# Side-chain replacements in a minibinder against the mini-circle protein

A tryptophan in a proline-rich loop marks the binding site on the Actinomycetes mini-circle protein, alongside a helix bearing several phenylalanines. All structures here are modelled, and every binding effect is a prediction drawn from them.

Target sequence: MYLPQIHDERTTLCNYLDVQLDAVRASSYGLDDHQARRAPLRSALSISGITKHIVYCMKQSLSGAGHQEHDQPFEAFFASFTPSEDEDIAALLETFDEVRDEYMRMCRDGDLDAELPVGPMPWVGMNEARPATLRYLYVHHVEEFARHAGHADIIREEIDGAQAAELLAAVEGRPANDFVTPWQA

Starting binder, 71 residues in a three-helix fold: GVFSDKDEFIEAAFKAFKDYLESHGIDFDEDSKDLYEEFFSAMYNYFKKRNNGDDITLEEFKHFLDEFFFF

The two are predicted to dock like this:
Amino acid sequence: MYLPQIHDERTTLCNYLDVQLDAVRASSYGLDDHQARRAPLRSALSISGITKHIVYCMKQSLSGAGHQEHDQPFEAFFASFTPSEDEDIAALLETFDEVRDEYMRMCRDGDLDAELPVGPMPWVGMNEARPATLRYLYVHHVEEFARHAGHADIIREEIDGAQAAELLAAVEGRPANDFVTPWQA
Amino acid sequence: GVFSDKDEFIEAAFKAFKDYLESHGIDFDEDSKDLYEEFFSAMYNYFKKRNNGDDITLEEFKHFLDEFFFF
């Protein structure tokens, strides 16, 4: 959790993004690929699908590389929620880490006032692409990644009962205490 | 209803999508129908793949639109 501190806007945005990306990344800890692909609730979401979609979101913010340049942008959007057969959870996490490194560098060093096109997104009534700033996009990513981290936490509990605090403690290599025990298989 | 034909799905999707947009306080744009059809076609292909080729229900379509409203 990002604790209250007096930071500038950029540091605050980067820290909130970093914490949410940690939560998403930890949600698959200790799962095999079959478990990670499950959509065990009414939602179509799985931990693998969420992980892939967060990569898709990060790539779109990496101007010129993020590739709004799909010939079929809605097909690409829907495919971002569904890992292909060769995109197992280990491969997705490798891609996640590589894209995250570049994404966080852009968050730290990029021009927050730089403009990029967003959309169209007809499901929210935006029928044409609109210009937005990188600042806007990072604030939107804080809200979207937080919602998906929450989805992943509940999906993980349905799979094997593991809780986010236990998973995060395990990923960080923390010792057990009276409050939290790091997750073990 | 259940839709086994993409053209049948797209036809029904226009009415359901108008109701969906209105339920969110958004006007259906008559000048964006080509865009909407592109979106519905992509959604149909996604559901067919996700459902292992099984038919798509109107309830799945509505549930999915609501799920994506915040994404």

The binder surrounds that tryptophan, target Trp123, with its own Phe17, Tyr20, Phe39 and Phe68. Its second helix lies along target Phe74 and Phe78, and its C-terminus reaches target Arg147, His148 and His151. Each variant is built on and compared with the template, the best design up to that point.

## The aromatic face around target Phe78

With leucine in place of binder Phe68, in the third helix, predicted binding is improved. Leucine gives up target Phe78 but still touches Phe77, Phe81 and Trp123, and the backbone hydrogen bond to Trp123 survives. A smaller hydrophobic side chain may sit more easily among these rings. This variant becomes the template.

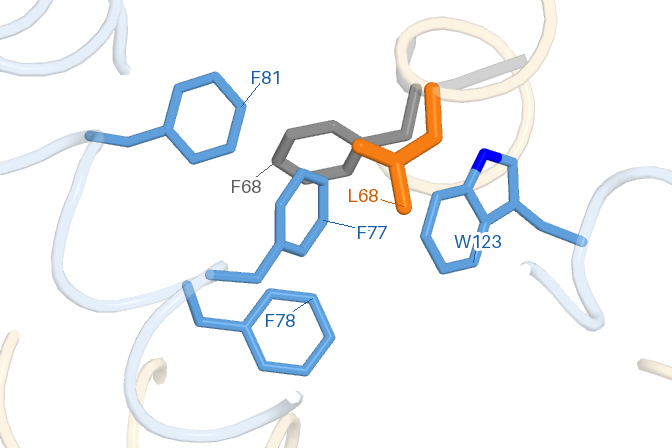
Leucine (orange) in place of binder Phe68 (gray), with target Phe77, Phe78, Phe81 and Trp123 (blue). Only one of the repeated predictions is pictured each time, with dashes for its possible hydrogen bonds; only those that persist from model to model count as bonds in the text.

When leucine in place of Arg50 and tryptophan in place of Leu68 are introduced into the template, modelled binding is weakened. Binder position 50 only grazes target Ala44 and Thr82 with either side chain. Trp68 touches target Leu45 and Phe81 but loses Phe77 and Trp123, including the backbone hydrogen bond. Its bulk is a plausible cause, although the replacements are not tested separately.

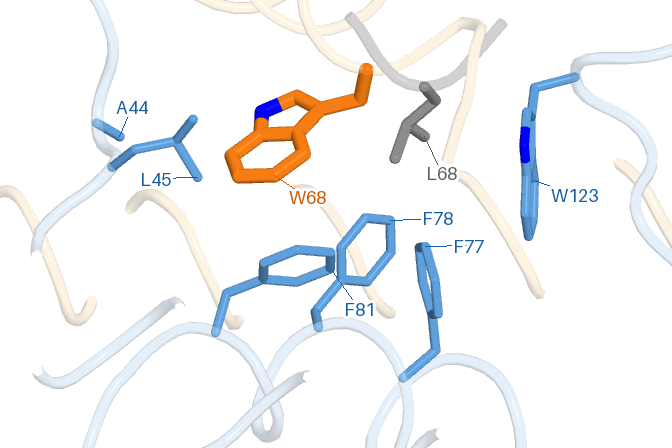
Tryptophan in place of binder Leu68, with target Leu45, Phe77, Phe78, Phe81 and Trp123.

The variant with leucine in place of Lys33 and serine in place of Met43, both in the second helix, is modelled as a stronger binder. Position 33 has no lasting target contact before or after, and serine touches target Phe78 as methionine does. Target Phe81 trades contact with binder Leu68 for Phe64, and binder Tyr46 loses a hydrogen bond to target Thr82. These shifts do not explain the gain, and neither replacement can be credited alone. Both pass into the template.

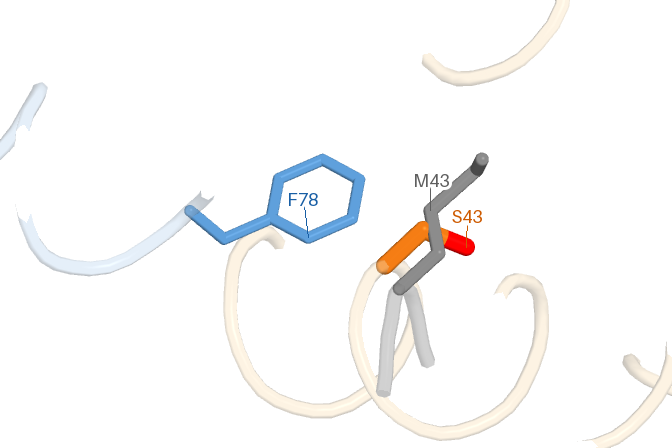
Serine in place of binder Met43, beside target Phe78.

## The C-terminus and the target's tryptophan loop

It would seem that methionine in place of the binder's terminal Phe71 leaves predicted affinity where it was. Contact with target His151 goes, while contacts with Phe81 and His148 and a backbone hydrogen bond to His140 remain. A flexible hydrophobic chain apparently does much of the ring's work. The template keeps phenylalanine.

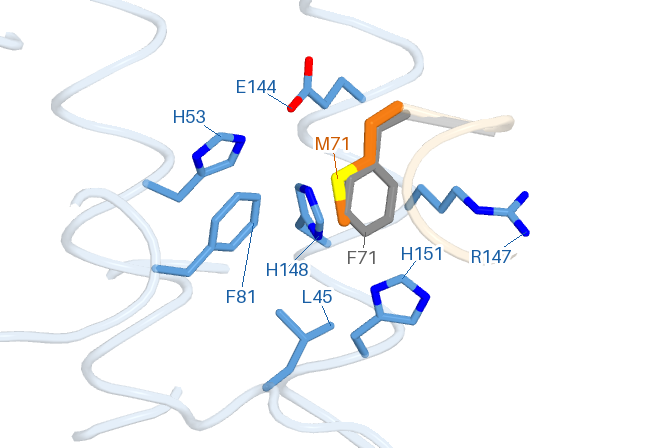
Methionine in place of binder Phe71, near target Phe81, His148 and His151.

Binding-wise, the variant with asparagine in place of Ile26 is predicted to be impaired. Isoleucine, in the loop after the binder's first helix, lies against target Val124 and Gly125, whereas asparagine reaches only Gly125. A polar amide is probably a poor partner for the valine's methyl groups.

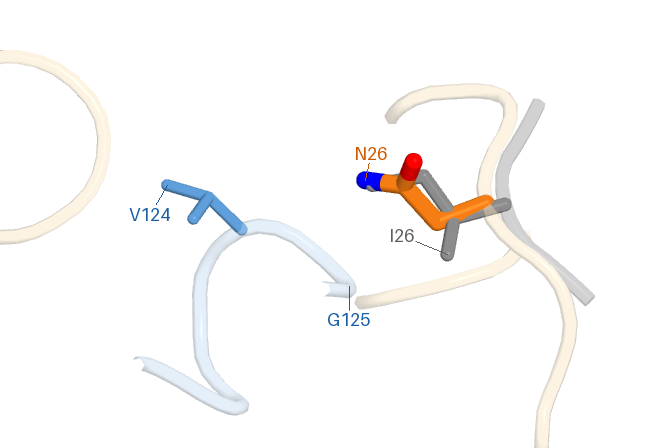
Asparagine in place of binder Ile26, with target Val124 and Gly125.

When tyrosine in place of Asp29 and alanine in place of Leu35 enter the template, computed binding is greatly weakened. Binder Asp29, in a loop, hydrogen-bonds to target Asn127, which tyrosine merely brushes. Leu35, in the second helix, spans target Phe74, Pro120, Pro122 and Asn127, while alanine retains only faint contact with Phe74. Binder Phe39 also loses target Pro122. Either the lost hydrogen bond or the lost hydrophobic packing could be responsible, or both.

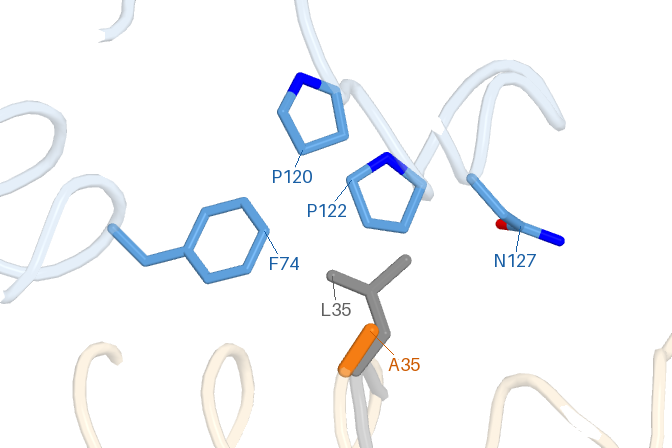
Alanine in place of binder Leu35, with target Phe74, Pro120, Pro122 and Asn127.

## Aromatic and aliphatic side chains across the helices

The variant with phenylalanine in place of Tyr44 and methionine in place of Phe71 seems no different as a binder in the model. Position 44, in the binder's second helix, makes no persistent target contact with or without its hydroxyl. Met71 again loses only target His151. Neither replacement is retained.

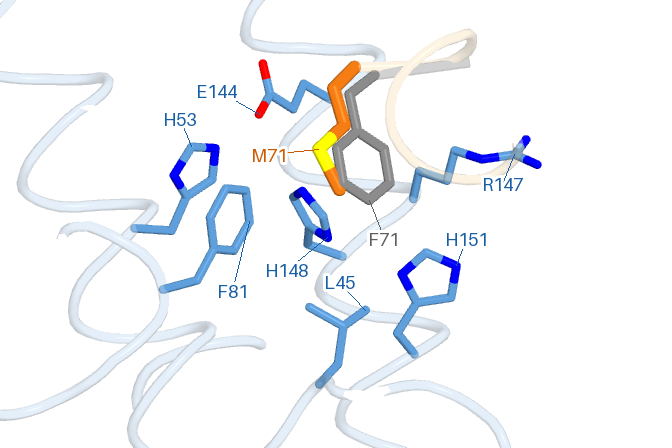
Methionine in place of binder Phe71, with target Phe81, Arg147, His148 and His151.

Leucine in place of Phe64, in the binder's third helix, appears to leave computed affinity about level. The shorter side chain holds target Phe78 but no longer reaches Phe81, suggesting that this extra reach contributes little. Phe64 stays in the template.

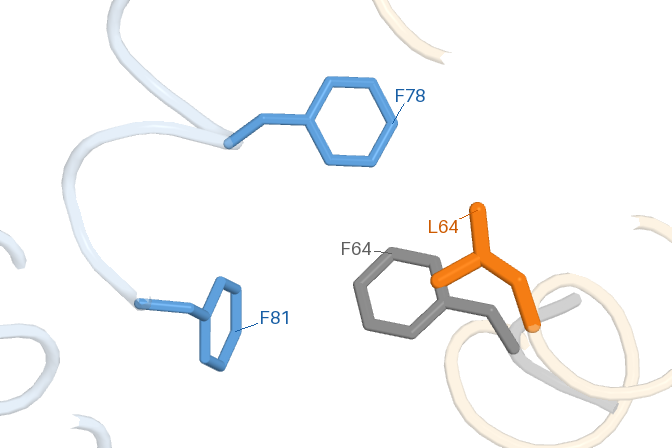
Leucine in place of binder Phe64, with target Phe78 and Phe81.

Predicted binding is severely impaired with phenylalanine in place of Leu21, in the binder's first helix. Both side chains only skim target Pro122 and Trp123, and the ring adds a faint touch on Gly125. The contacts do not account for so large a loss, though the ring might crowd the binder's own core.

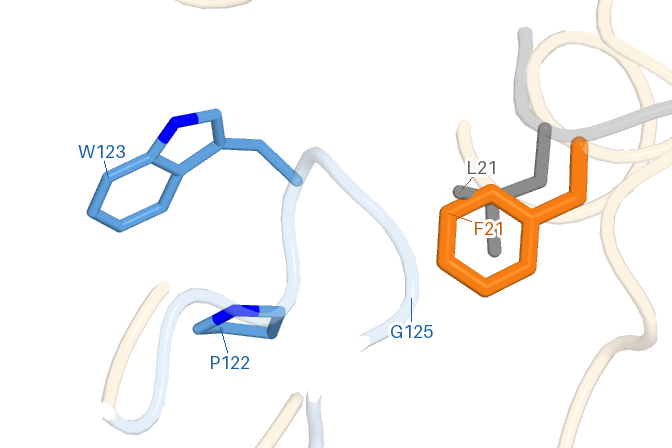
Phenylalanine in place of binder Leu21, near target Pro122, Trp123 and Gly125.

When leucine in place of Phe39 is introduced along with methionine in place of Phe71, modelled binding is weakened. Leu39, in the second helix, keeps the ring's partners, target Phe74, Phe78, Pro122 and Trp123. However, target Phe78 exchanges binder Ser43 for Leu68, and binder Phe64 loses target Phe81. Met71 lacks both the contact with target His151 and the hydrogen bond to His140. Since methionine alone is neutral, Leu39 is the likelier cause, perhaps because it fills the space less completely.

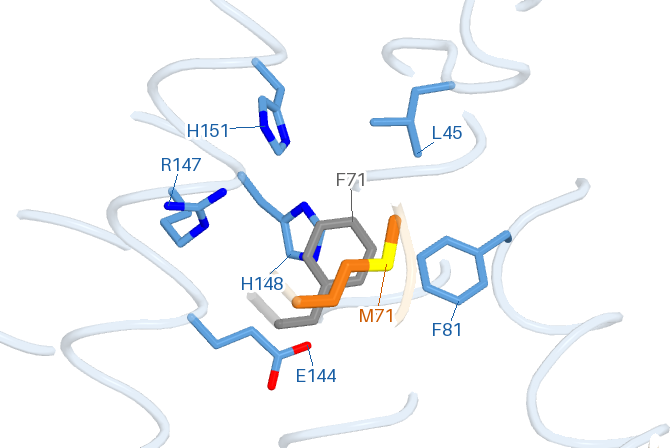
Methionine in place of binder Phe71, among target Leu45, Phe81, His148 and His151.

The variant with tyrosine in place of Phe70 and methionine in place of Phe71 is predicted to bind much as the template does. Tyr70, ending the third helix, still lies against target Arg147 and adds a backbone hydrogen bond to it. Met71 gains target Leu45 but loses His151 and the hydrogen bond to His140. The terminus seems able to rearrange without net effect, and the template stands.

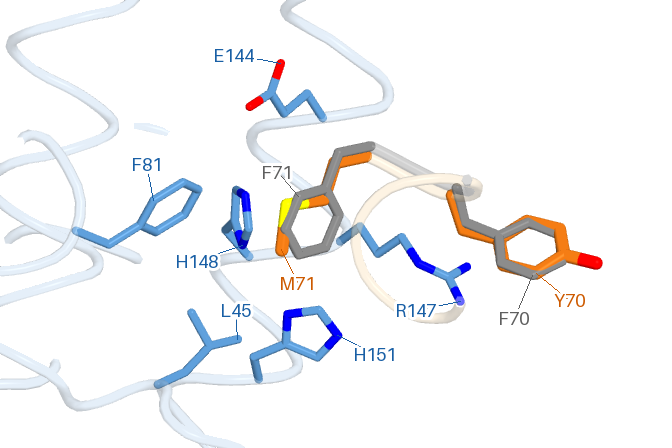
Tyrosine and methionine in place of binder Phe70 and Phe71, with target Leu45, Phe81, Arg147 and His148.

## The junction of the target's phenylalanines and tryptophan

It would seem that alanine in place of binder Ser43 leaves predicted affinity essentially unaltered. Alanine also touches target Phe78, and binder Leu68 regains target Phe81. The hydroxyl thus looks dispensable, although the template keeps serine.

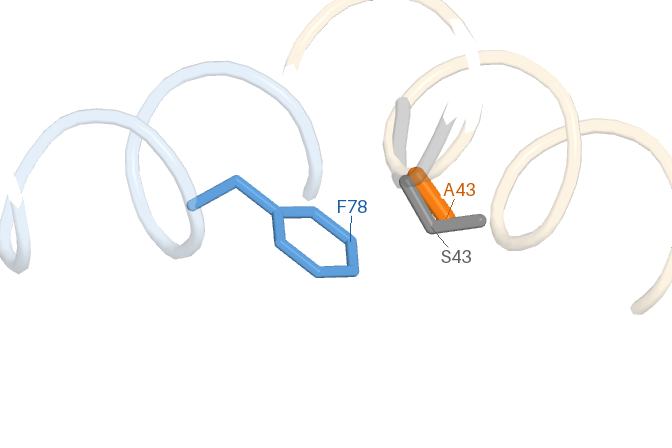
Alanine in place of binder Ser43, beside target Phe78.

Binding-wise, the variant with aspartate in place of Leu68 is computed to be impaired. Aspartate forms a salt bridge with target Arg147 but abandons Phe77 and Trp123. Binder Phe70 moves against that tryptophan, while binder Tyr20 loses its hydrogen bond to the Trp123 backbone. Binder Phe64 and Phe69 also part from target Phe81 and Val124, respectively. The ion pair apparently cannot make up for this disrupted hydrophobic packing.

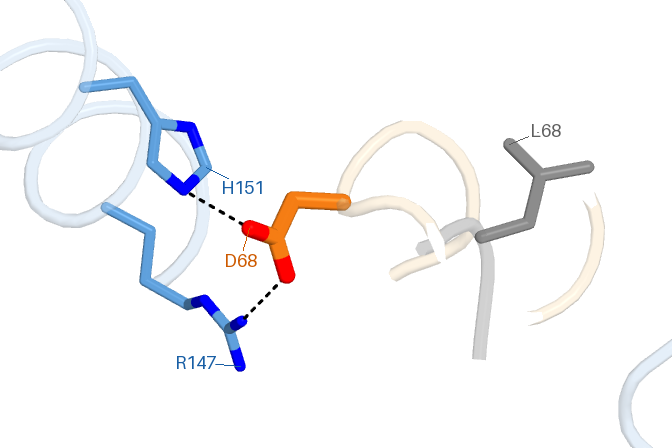
Aspartate in place of binder Leu68, with the old binder overlaid on the new pose, near target Arg147 and His151.

When arginine is put in place of Ala42, in the binder's second helix, predicted binding is weakened. Alanine nestles against target Phe74, Glu75 and Phe78. Despite its complementary charge, arginine loses Glu75, and binder Asn45 no longer hydrogen-bonds to that glutamate. Binder Phe71 also loses its ties to target His140 and His151. The helices probably approach too closely here for a long side chain.

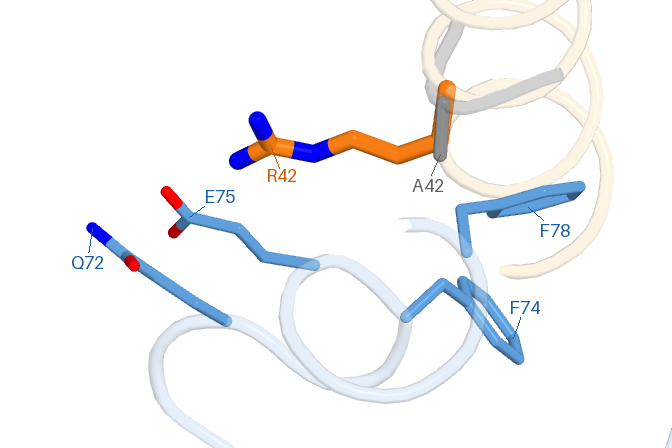
Arginine in place of binder Ala42, with target Phe74, Glu75 and Phe78.

The variant with glycine in place of Phe39 is modelled as a far weaker binder. Glycine scarcely meets target Phe74 and Phe78 and loses Pro122 and Trp123 altogether. New contacts, binder Tyr46 against target Ala44 and a hydrogen bond from binder Arg50 to the backbone of target Ser43, do not compensate. Removing the ring likely leaves a cavity, and glycine may also loosen the helix.

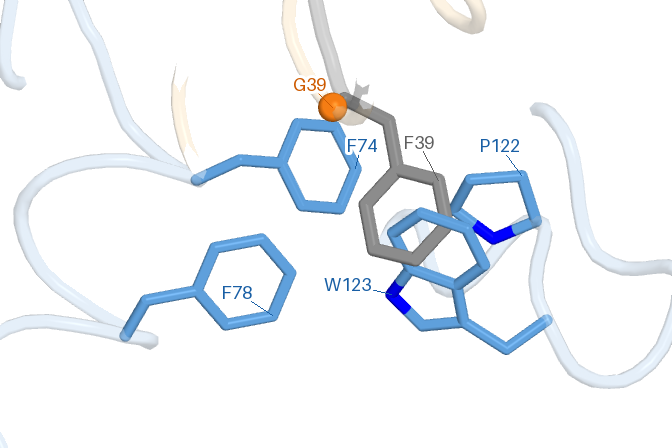
Glycine in place of binder Phe39, with target Phe74, Phe78, Pro122 and Trp123.

## The resulting interface

The best design carries leucine in place of Lys33, serine in place of Met43 and leucine in place of Phe68. It is predicted to bind far better than the starting design, with a confidently modelled interface.

Final binder: GVFSDKDEFIEAAFKAFKDYLESHGIDFDEDSLDLYEEFFSASYNYFKKRNNGDDITLEEFKHFLDELFFF

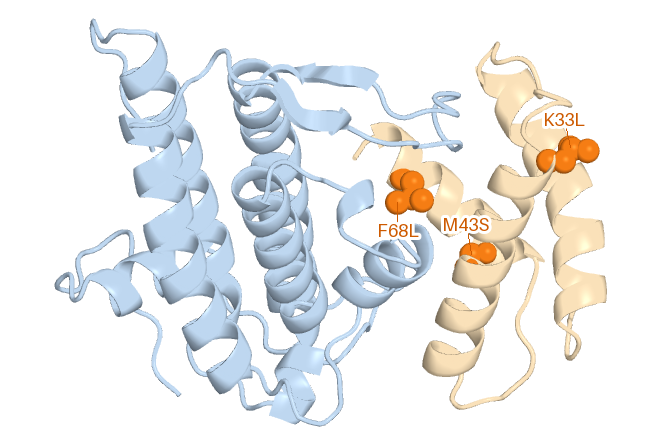
The final complex, with the target pale blue, the binder pale orange and side chains that differ from the start as orange spheres.

The predictions favor a closely fitted hydrophobic surface joining the target's phenylalanines to its Trp123 loop. On the binder, this means a large ring at position 39, a medium-sized aliphatic side chain at 68, a small one at 42 and a nonpolar one at 26. Leu21 is best kept, as is the pair of Asp29 and Leu35. Serine and alanine serve equally at 43, while 64 tolerates leucine and 71 methionine. The models discourage shrinking Phe39, enlarging Leu21, making position 26 polar, and placing charges at 42 or 68, even with an opposite charge nearby on the target.